# Side chain by side chain: a minibinder for Phage Tail Protein X

The target was Phage Tail Protein X: MIYTTISGDTFDQIAKKELGSERYTGELLDANPEHLHTVIFSAGQELTIPELNNEDDSSSSLPPWKRGDN

The starting minibinder was: SMEAEAAVEQLIDIFEKSPEPGGLFSYLVYILAKENDERMMRRAFEEVRERGMSRVTVDEIKWLVEKYGSEEKKKVLRIAKEVMGVN

A model of the two together, with the target as the first chain:
């Protein structure tokens, strides 16, 4: 799937809204190695949104800052 | 490289402005591990320490090592612990 960026996007924000969680930031980076050093996107860049294998996609896989919160 | 150093500096600046910087730590570790430059890692973590983010950063790197098991990320974790004095 292709995602078109908006101004001010970062990889973690895109992972949250397109893949469901910032935990998938690494997978998004792996899919877009040409943008590795683009921290803040301008509008109109095209990124590949990977299809994730949902193995072990449970709350127990949450990052530490997500555990124990609401 | 100069590009990697610039990206790391941008990420750390964003940390101060972000209410939930957790995914940005994943990105930072990804760049540091890919660059695999211990001097760059130490400078980044000195800046993280100066901003008071030592414990959360070490906890995030531990999670990433557990999730991905990369030798490069294990090096990042070792250096983060050394610089920030946190286990």
């Amino acid at each position: 799937m292709i995602y078109t960026t908006i101004s001010g996007d970062t990889f973690d924000q895109i992972a949250k809204k397109e893949l469901g969680s910032e935990r998938y930031t690494g997978e998004l980076l792996d899919a877009n190695p040409e943008h590795l050093h683009t921290v803040i996107f301008s509008a109109g860049q095209e990124l590949t949104i990977p299809e994730l294998n949902n193995e072990d996609d449970s709350s127990s896989s949450l990052p530490p800052w997500k555990r124990g919160d609401n | 490289s100069m590009e990697a150093e610039a990206a790391v500096e941008q990420l750390i600046d964003i940390f101060e402005k972000s209410p939930e910087p957790g995914g940005l730590f994943s990105y930072l570790v990804y760049i540091l591990a890919k660059e695999n430059d211990e001097r760059m890692m130490r400078r980044a973590f000195e800046e993280v320490r100066e901003r008071g983010m030592s414990r959360v950063t070490v906890d995030e790197i531990k999670w990433l090592v557990e999730k991905y098991g990369s030798e490069e990320k294990k090096k990042v974790l070792r250096i983060a612990k050394e610089v920030m004095g946190v286990n």

All structures here were computed, and every effect on binding was estimated from those models rather than measured.

## Helix 2 and its neighbours

The first step paired the binder mutations Ile14Leu and Tyr27Gln, which together were expected to enhance affinity. Leu14, on helix 1, lay against target Ile40 as isoleucine had. On helix 2, Gln27 gave up the ring's packing against target Leu36 and Val39, but still touched target Phe11 and Leu29 and hydrogen bonded to the target backbone at Leu36 and Thr38. An amide can satisfy exposed backbone with less bulk than tyrosine, although neither mutation was isolated. The variant became the incumbent, the design to beat.

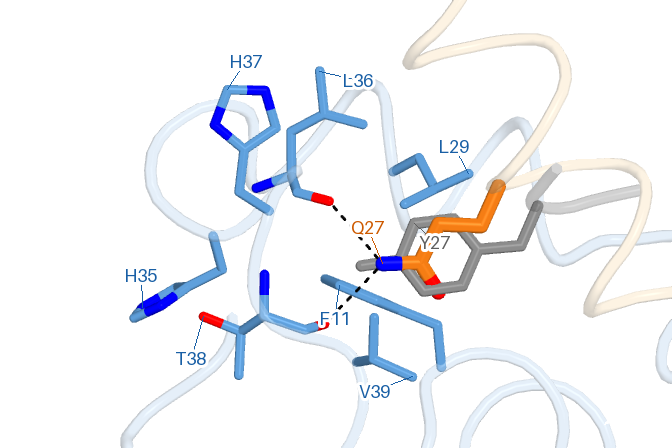
Tyr27Gln near target Phe11, Leu29, Leu36 and Thr38, with the old side chain in gray, the new one in orange and target residues in blue. Dashes in these pictures mark polar contacts in a single prediction; the description keeps to bonds found in a majority of the models.

Leu24Lys left predicted affinity about the same. Leucine had rested against target Asp12, and lysine kept that contact while adding a salt bridge. The attraction may have been offset by the cost of pulling water away from both charges. Leu24 stayed.

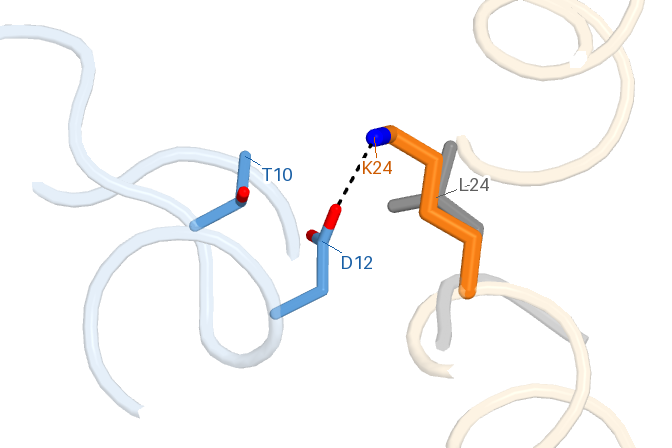
Leu24Lys beside target Thr10 and Asp12.

Ile31Lys was expected to reduce affinity. Isoleucine had packed against Leu36 and His37 in a target loop, whereas lysine hydrogen bonded to that loop's backbone at Leu36 and Thr38. Binder Gln27 lost its own bond to target Leu36 and found target Asp12. The new polar contacts apparently did not repay the lost packing.

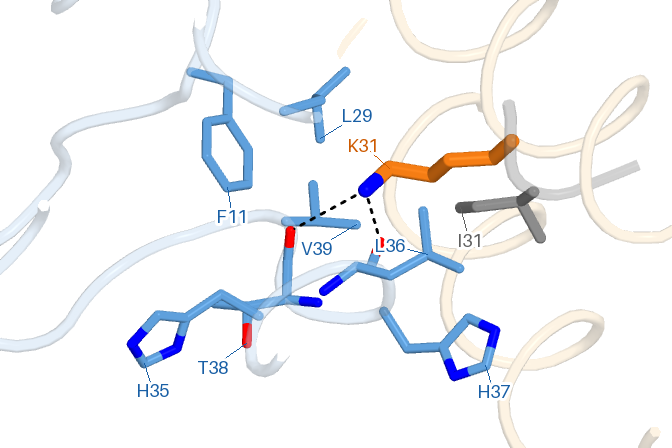
Ile31Lys at the target loop from His35 to Val39.

Restoring the ring with Gln27Tyr, alongside Glu35Tyr, lowered predicted affinity. Tyr27 had the same partners as glutamine, and Tyr35 gained packing and a hydrogen bond with target His37, which glutamate had only grazed. Elsewhere, binder Ala4, Ser26 and Tyr30 lost interactions with target His37, Thr25 and the Gly26 backbone, respectively. The bulkier pair may have shifted how the helices sat.

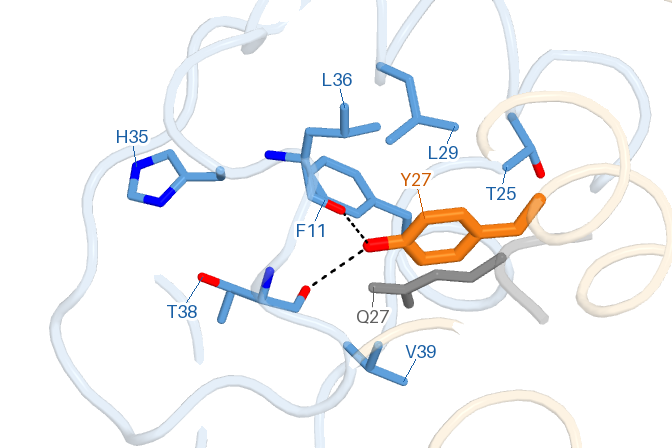
Gln27Tyr among target Phe11, Thr25, Leu29, Leu36 and Thr38.

Leu11Arg with Gln27Ile was expected to reduce affinity sharply. The variant could not be placed reliably on the target, so its contacts were unknown. In chemical terms, arginine put a charge where leucine had met hydrophobic target Val39, and isoleucine's side chain could not replace glutamine's hydrogen bonds. Either or both could have been responsible.

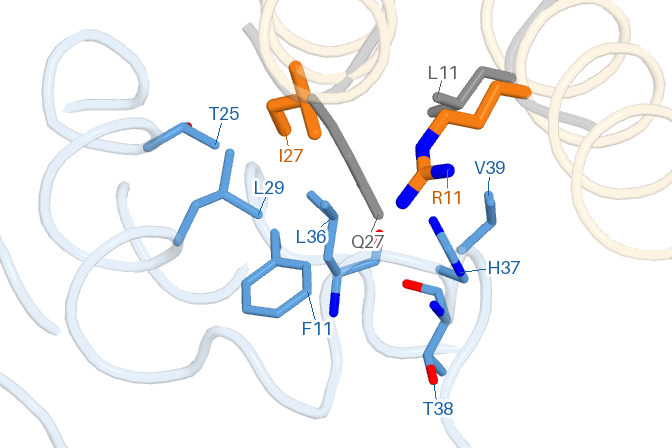
Gln27Ile and Leu11Arg, laid onto the incumbent's pose, near target Phe11, Leu29, Leu36 and Val39.

## Helix 1 and the surroundings of target His37

Phe15Met raised predicted affinity and joined the incumbent. Neither side chain at this helix 1 position made lasting contact with the target, so the contacts did not explain the gain. Flexible methionine might have eased the packing within the binder itself.

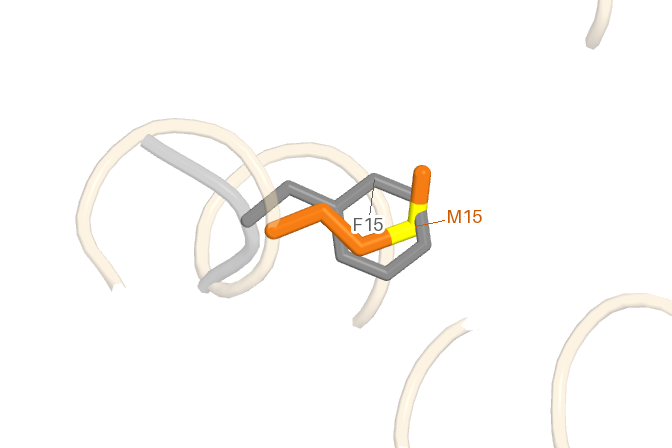
Phe15Met, with no target residue close enough to be drawn.

Combining Glu3Met with Ser26Ala made little difference to expected affinity. Met3 leaned on target His37 just as glutamate had. Ala26 lost serine's contact with target Thr25 and only brushed target Leu29. Neither mutation was kept at this step.

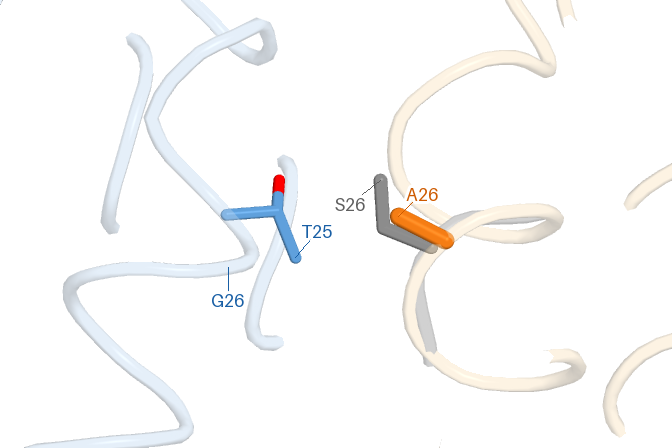
Ser26Ala opposite target Thr25 and Gly26.

On its own, Glu3Met also left predicted affinity essentially unchanged, and the incumbent stood. Position 3 still met target His37, though neighbouring binder Ala4 no longer did. Both glutamate and methionine have a carbon stem that can lie against a ring, which may be all this contact required.

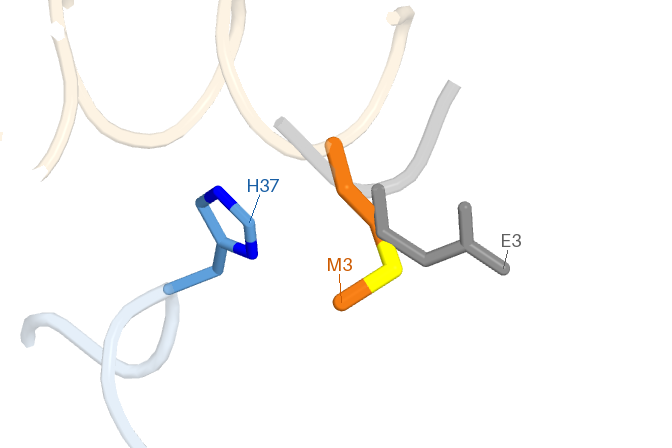
Glu3Met next to target His37.

The next step, Leu11Asn plus Ile31Ser, was expected to reduce affinity. Asn11 scarcely reached target Val39, and Ser31 largely fell short of target Leu36 and His37, all of which the original side chains had covered. Binder Glu3 also left target His37, and binder Lys67 lost its bond to the backbone of target Arg23. Small polar groups seemed poor substitutes for hydrophobic cover here, though the share of each was unclear.

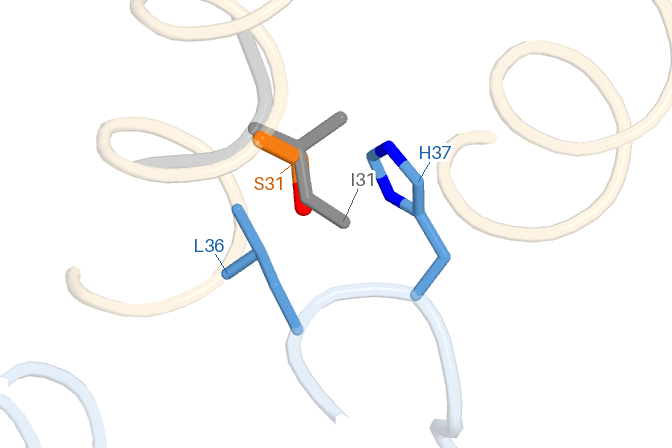
Ile31Ser facing target Leu36 and His37.

## Helices 2 and 4

Predicted affinity fell with Ile31Leu and Lys67Gly. Leu31 held on to target Leu36 but not His37. On helix 4, Lys67 had formed a salt bridge with target Glu27 and a hydrogen bond to the backbone of target Arg23, and glycine offered neither. Glycine also tends to loosen helices, but the paired mutations left the cause open.

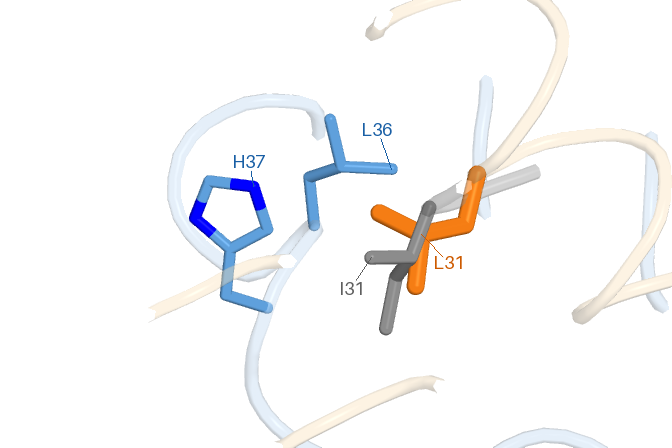
Ile31Leu beside target Leu36 and His37.

Gln27Ser together with Tyr68Arg brought a large drop in expected affinity. The short serine made none of glutamine's bonds to the target backbone and barely reached target Phe11. Tyr68 had rested on target Gly26 and hydrogen bonded to target Glu27, while arginine merely skimmed target Arg23. Both sites thus lost their hold, and the added positive charge formed no salt bridge with the nearby acid.

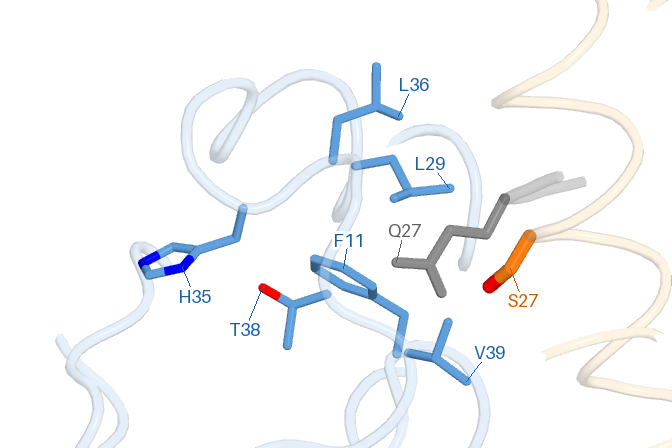
Gln27Ser with target Phe11, Leu29, Leu36 and Thr38.

## The opening turns of helices 1 and 2

Glu3Met returned with Phe25Ile, and the pair was expected to enhance affinity. Met3 again lay against target His37, while position 25 had no persistent target contact before or after. Since Glu3Met alone had been neutral on the same incumbent, the gain probably came from Phe25Ile or from the combination, for reasons the contacts did not reveal. Both mutations were carried forward.

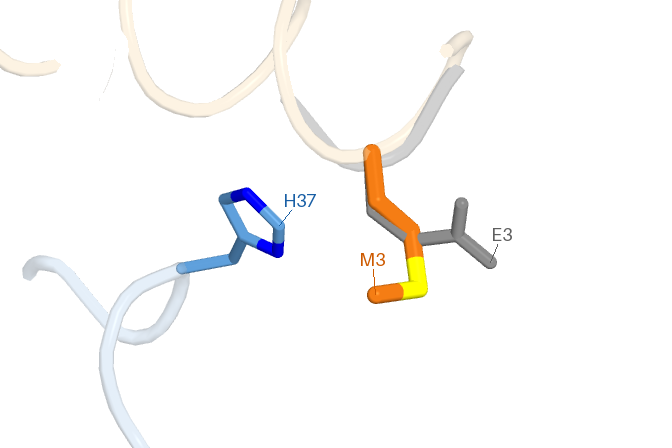
Glu3Met alongside target His37.

Ala7Gln had no clear effect on predicted affinity. The longer side chain touched target Val39 as well as His37, and binder Glu35 gained a hydrogen bond to that histidine, but binder Met3 lost contact with it. These exchanges may have cancelled out, and Ala7 remained.

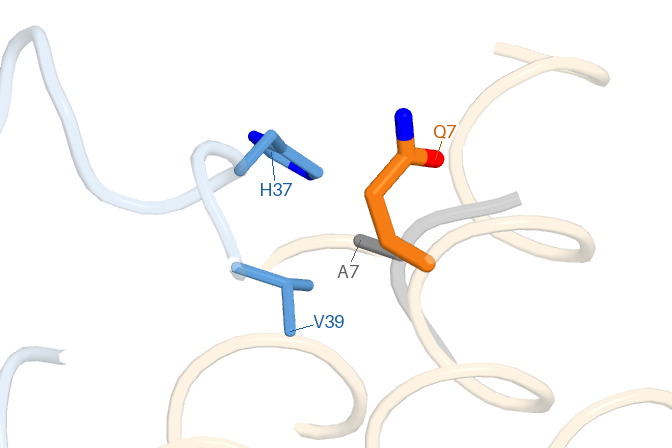
Ala7Gln near target His37 and Val39.

Expected affinity declined with Gly23Ser. Glycine had sat just at the edge of contact with target Asp12, Glu22 and Thr25. Serine packed against both acids and hydrogen bonded to target Asp12, so the contacts alone did not account for the loss. There may have been too little room for even a small side chain.

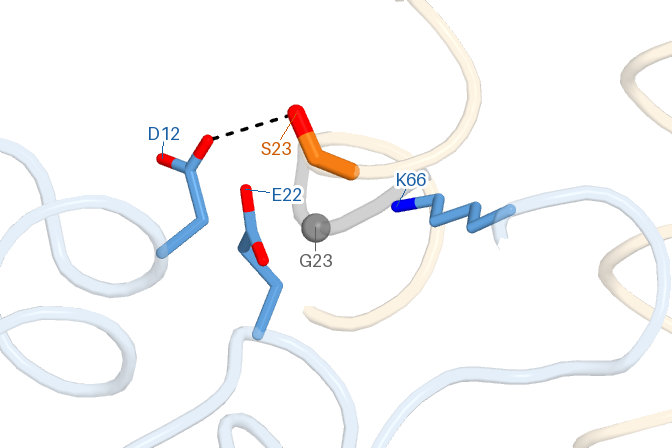
Gly23Ser near target Asp12, Glu22 and Lys66, with the old binder laid onto the new pose.

## The target helix at Leu29 and the loop beyond

Ser26Ile and Gln27Phe together held predicted affinity level and were not adopted. Ile26 reached target Arg23 in addition to Thr25. Phe27 spread over target Phe11, Leu29, Leu36 and Val39 without glutamine's backbone bonds, and binder Tyr30 and Lys67 lost hydrogen bonds too. Broader hydrophobic packing seemed to compensate for the missing polar contacts.

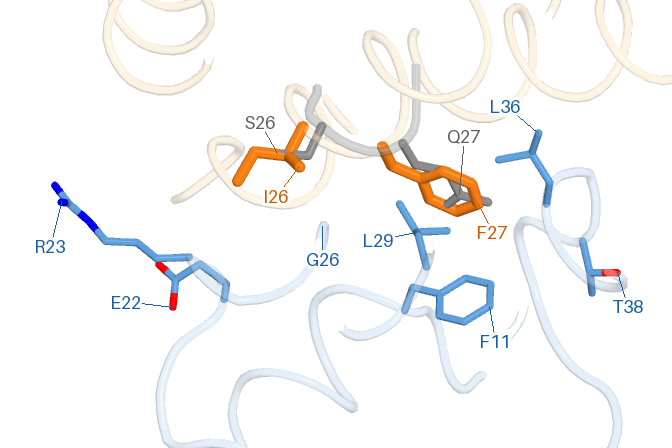
Gln27Phe and Ser26Ile among target Phe11, Arg23, Leu29 and Leu36.

Gln27Met with Tyr68Lys was expected to reduce affinity greatly. Methionine touched target Phe11 and Asp12, abandoning target Leu29 and the loop backbone. Lys68 formed a salt bridge with target Glu27 but lost tyrosine's packing on target Gly26. Glycine leaves a flat patch on a helix that suits a ring, which could explain why both replacements of Tyr68 fared badly, although each came with a mutation at position 27.

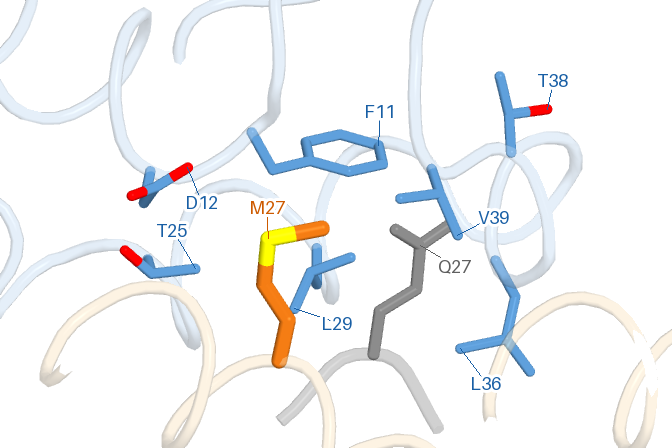
Gln27Met near target Phe11, Asp12, Leu29 and Leu36.

With Ala4Gly, predicted affinity hardly moved. Removing the methyl group nearly ended the contact with target His37, while binder Glu35 gained a hydrogen bond to that residue and binder Trp63 met target Pro63 and Pro64. The alanine contact appeared minor or replaceable, and the incumbent stayed.

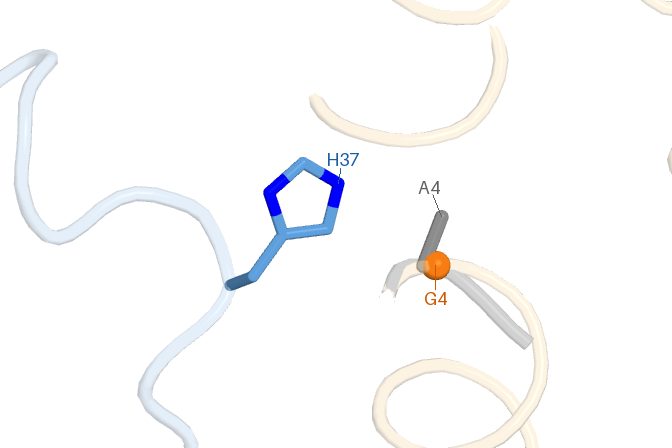
Ala4Gly beside target His37, with the old binder laid onto the new pose.

Met3Ile plus Tyr30Asn was likewise expected to leave affinity about the same. Ile3 preserved the contact with target His37. Tyr30 had packed along target Gly26, Leu29 and Asp30, hydrogen bonding to the glycine's backbone and to the aspartate, whereas Asn30 retained only target Leu29. Binder Glu20 gained a salt bridge with target Lys16, but it was unclear whether that explained the tolerance.

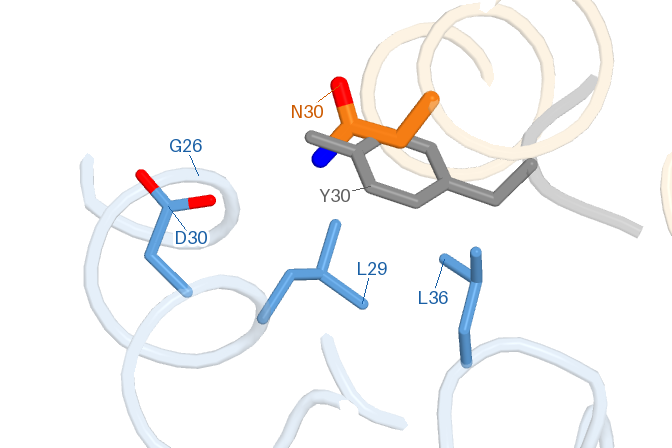
Tyr30Asn opposite target Gly26, Leu29, Asp30 and Leu36.

## The whole interface

The best design carried Glu3Met, Ile14Leu, Phe15Met, Phe25Ile and Tyr27Gln. Its interface was modelled with confidence, and its predicted affinity was far above that of the starting design.

Its sequence was: SMMAEAAVEQLIDLMEKSPEPGGLISQLVYILAKENDERMMRRAFEEVRERGMSRVTVDEIKWLVEKYGSEEKKKVLRIAKEVMGVN

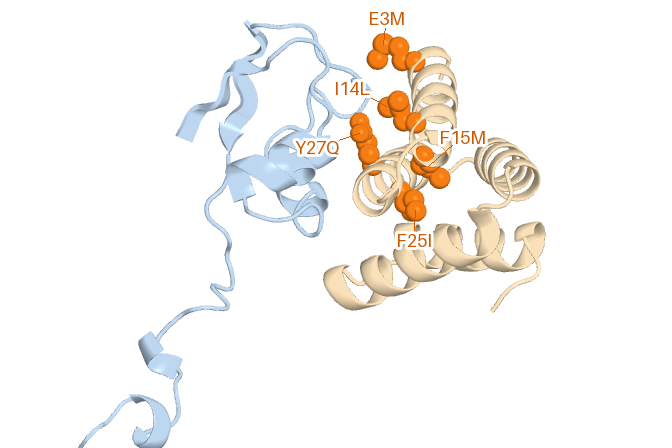
The final complex, with the target in pale blue, the binder in pale orange and side chains that differ from the start as orange spheres.

The predictions favored hydrophobic cover for the target loop from Leu36 to Ile40, supplied by binder Leu11, Leu14 and Ile31. At binder position 27 they favored a glutamine bonded to that loop's backbone, although phenylalanine did about as well when paired with Ile26. On helix 4, the preferred designs kept Lys67 and Tyr68 facing target Glu27, with the ring resting on target Gly26. Away from direct contact, methionine was preferred to phenylalanine at binder position 15, and isoleucine probably was at 25.

Binder positions 3, 4, 7, 24, 26 and 30 tolerated the mutations tried. The models argued against serine at 23 and lysine at 31 and, on the evidence of paired mutations only, against polar residues at 11, serine at 31, glycine at 67, positive charges at 68, and serine, isoleucine or methionine at 27. An added hydrogen bond or salt bridge was not in itself a sign of higher predicted affinity, least of all when existing packing was given up for it.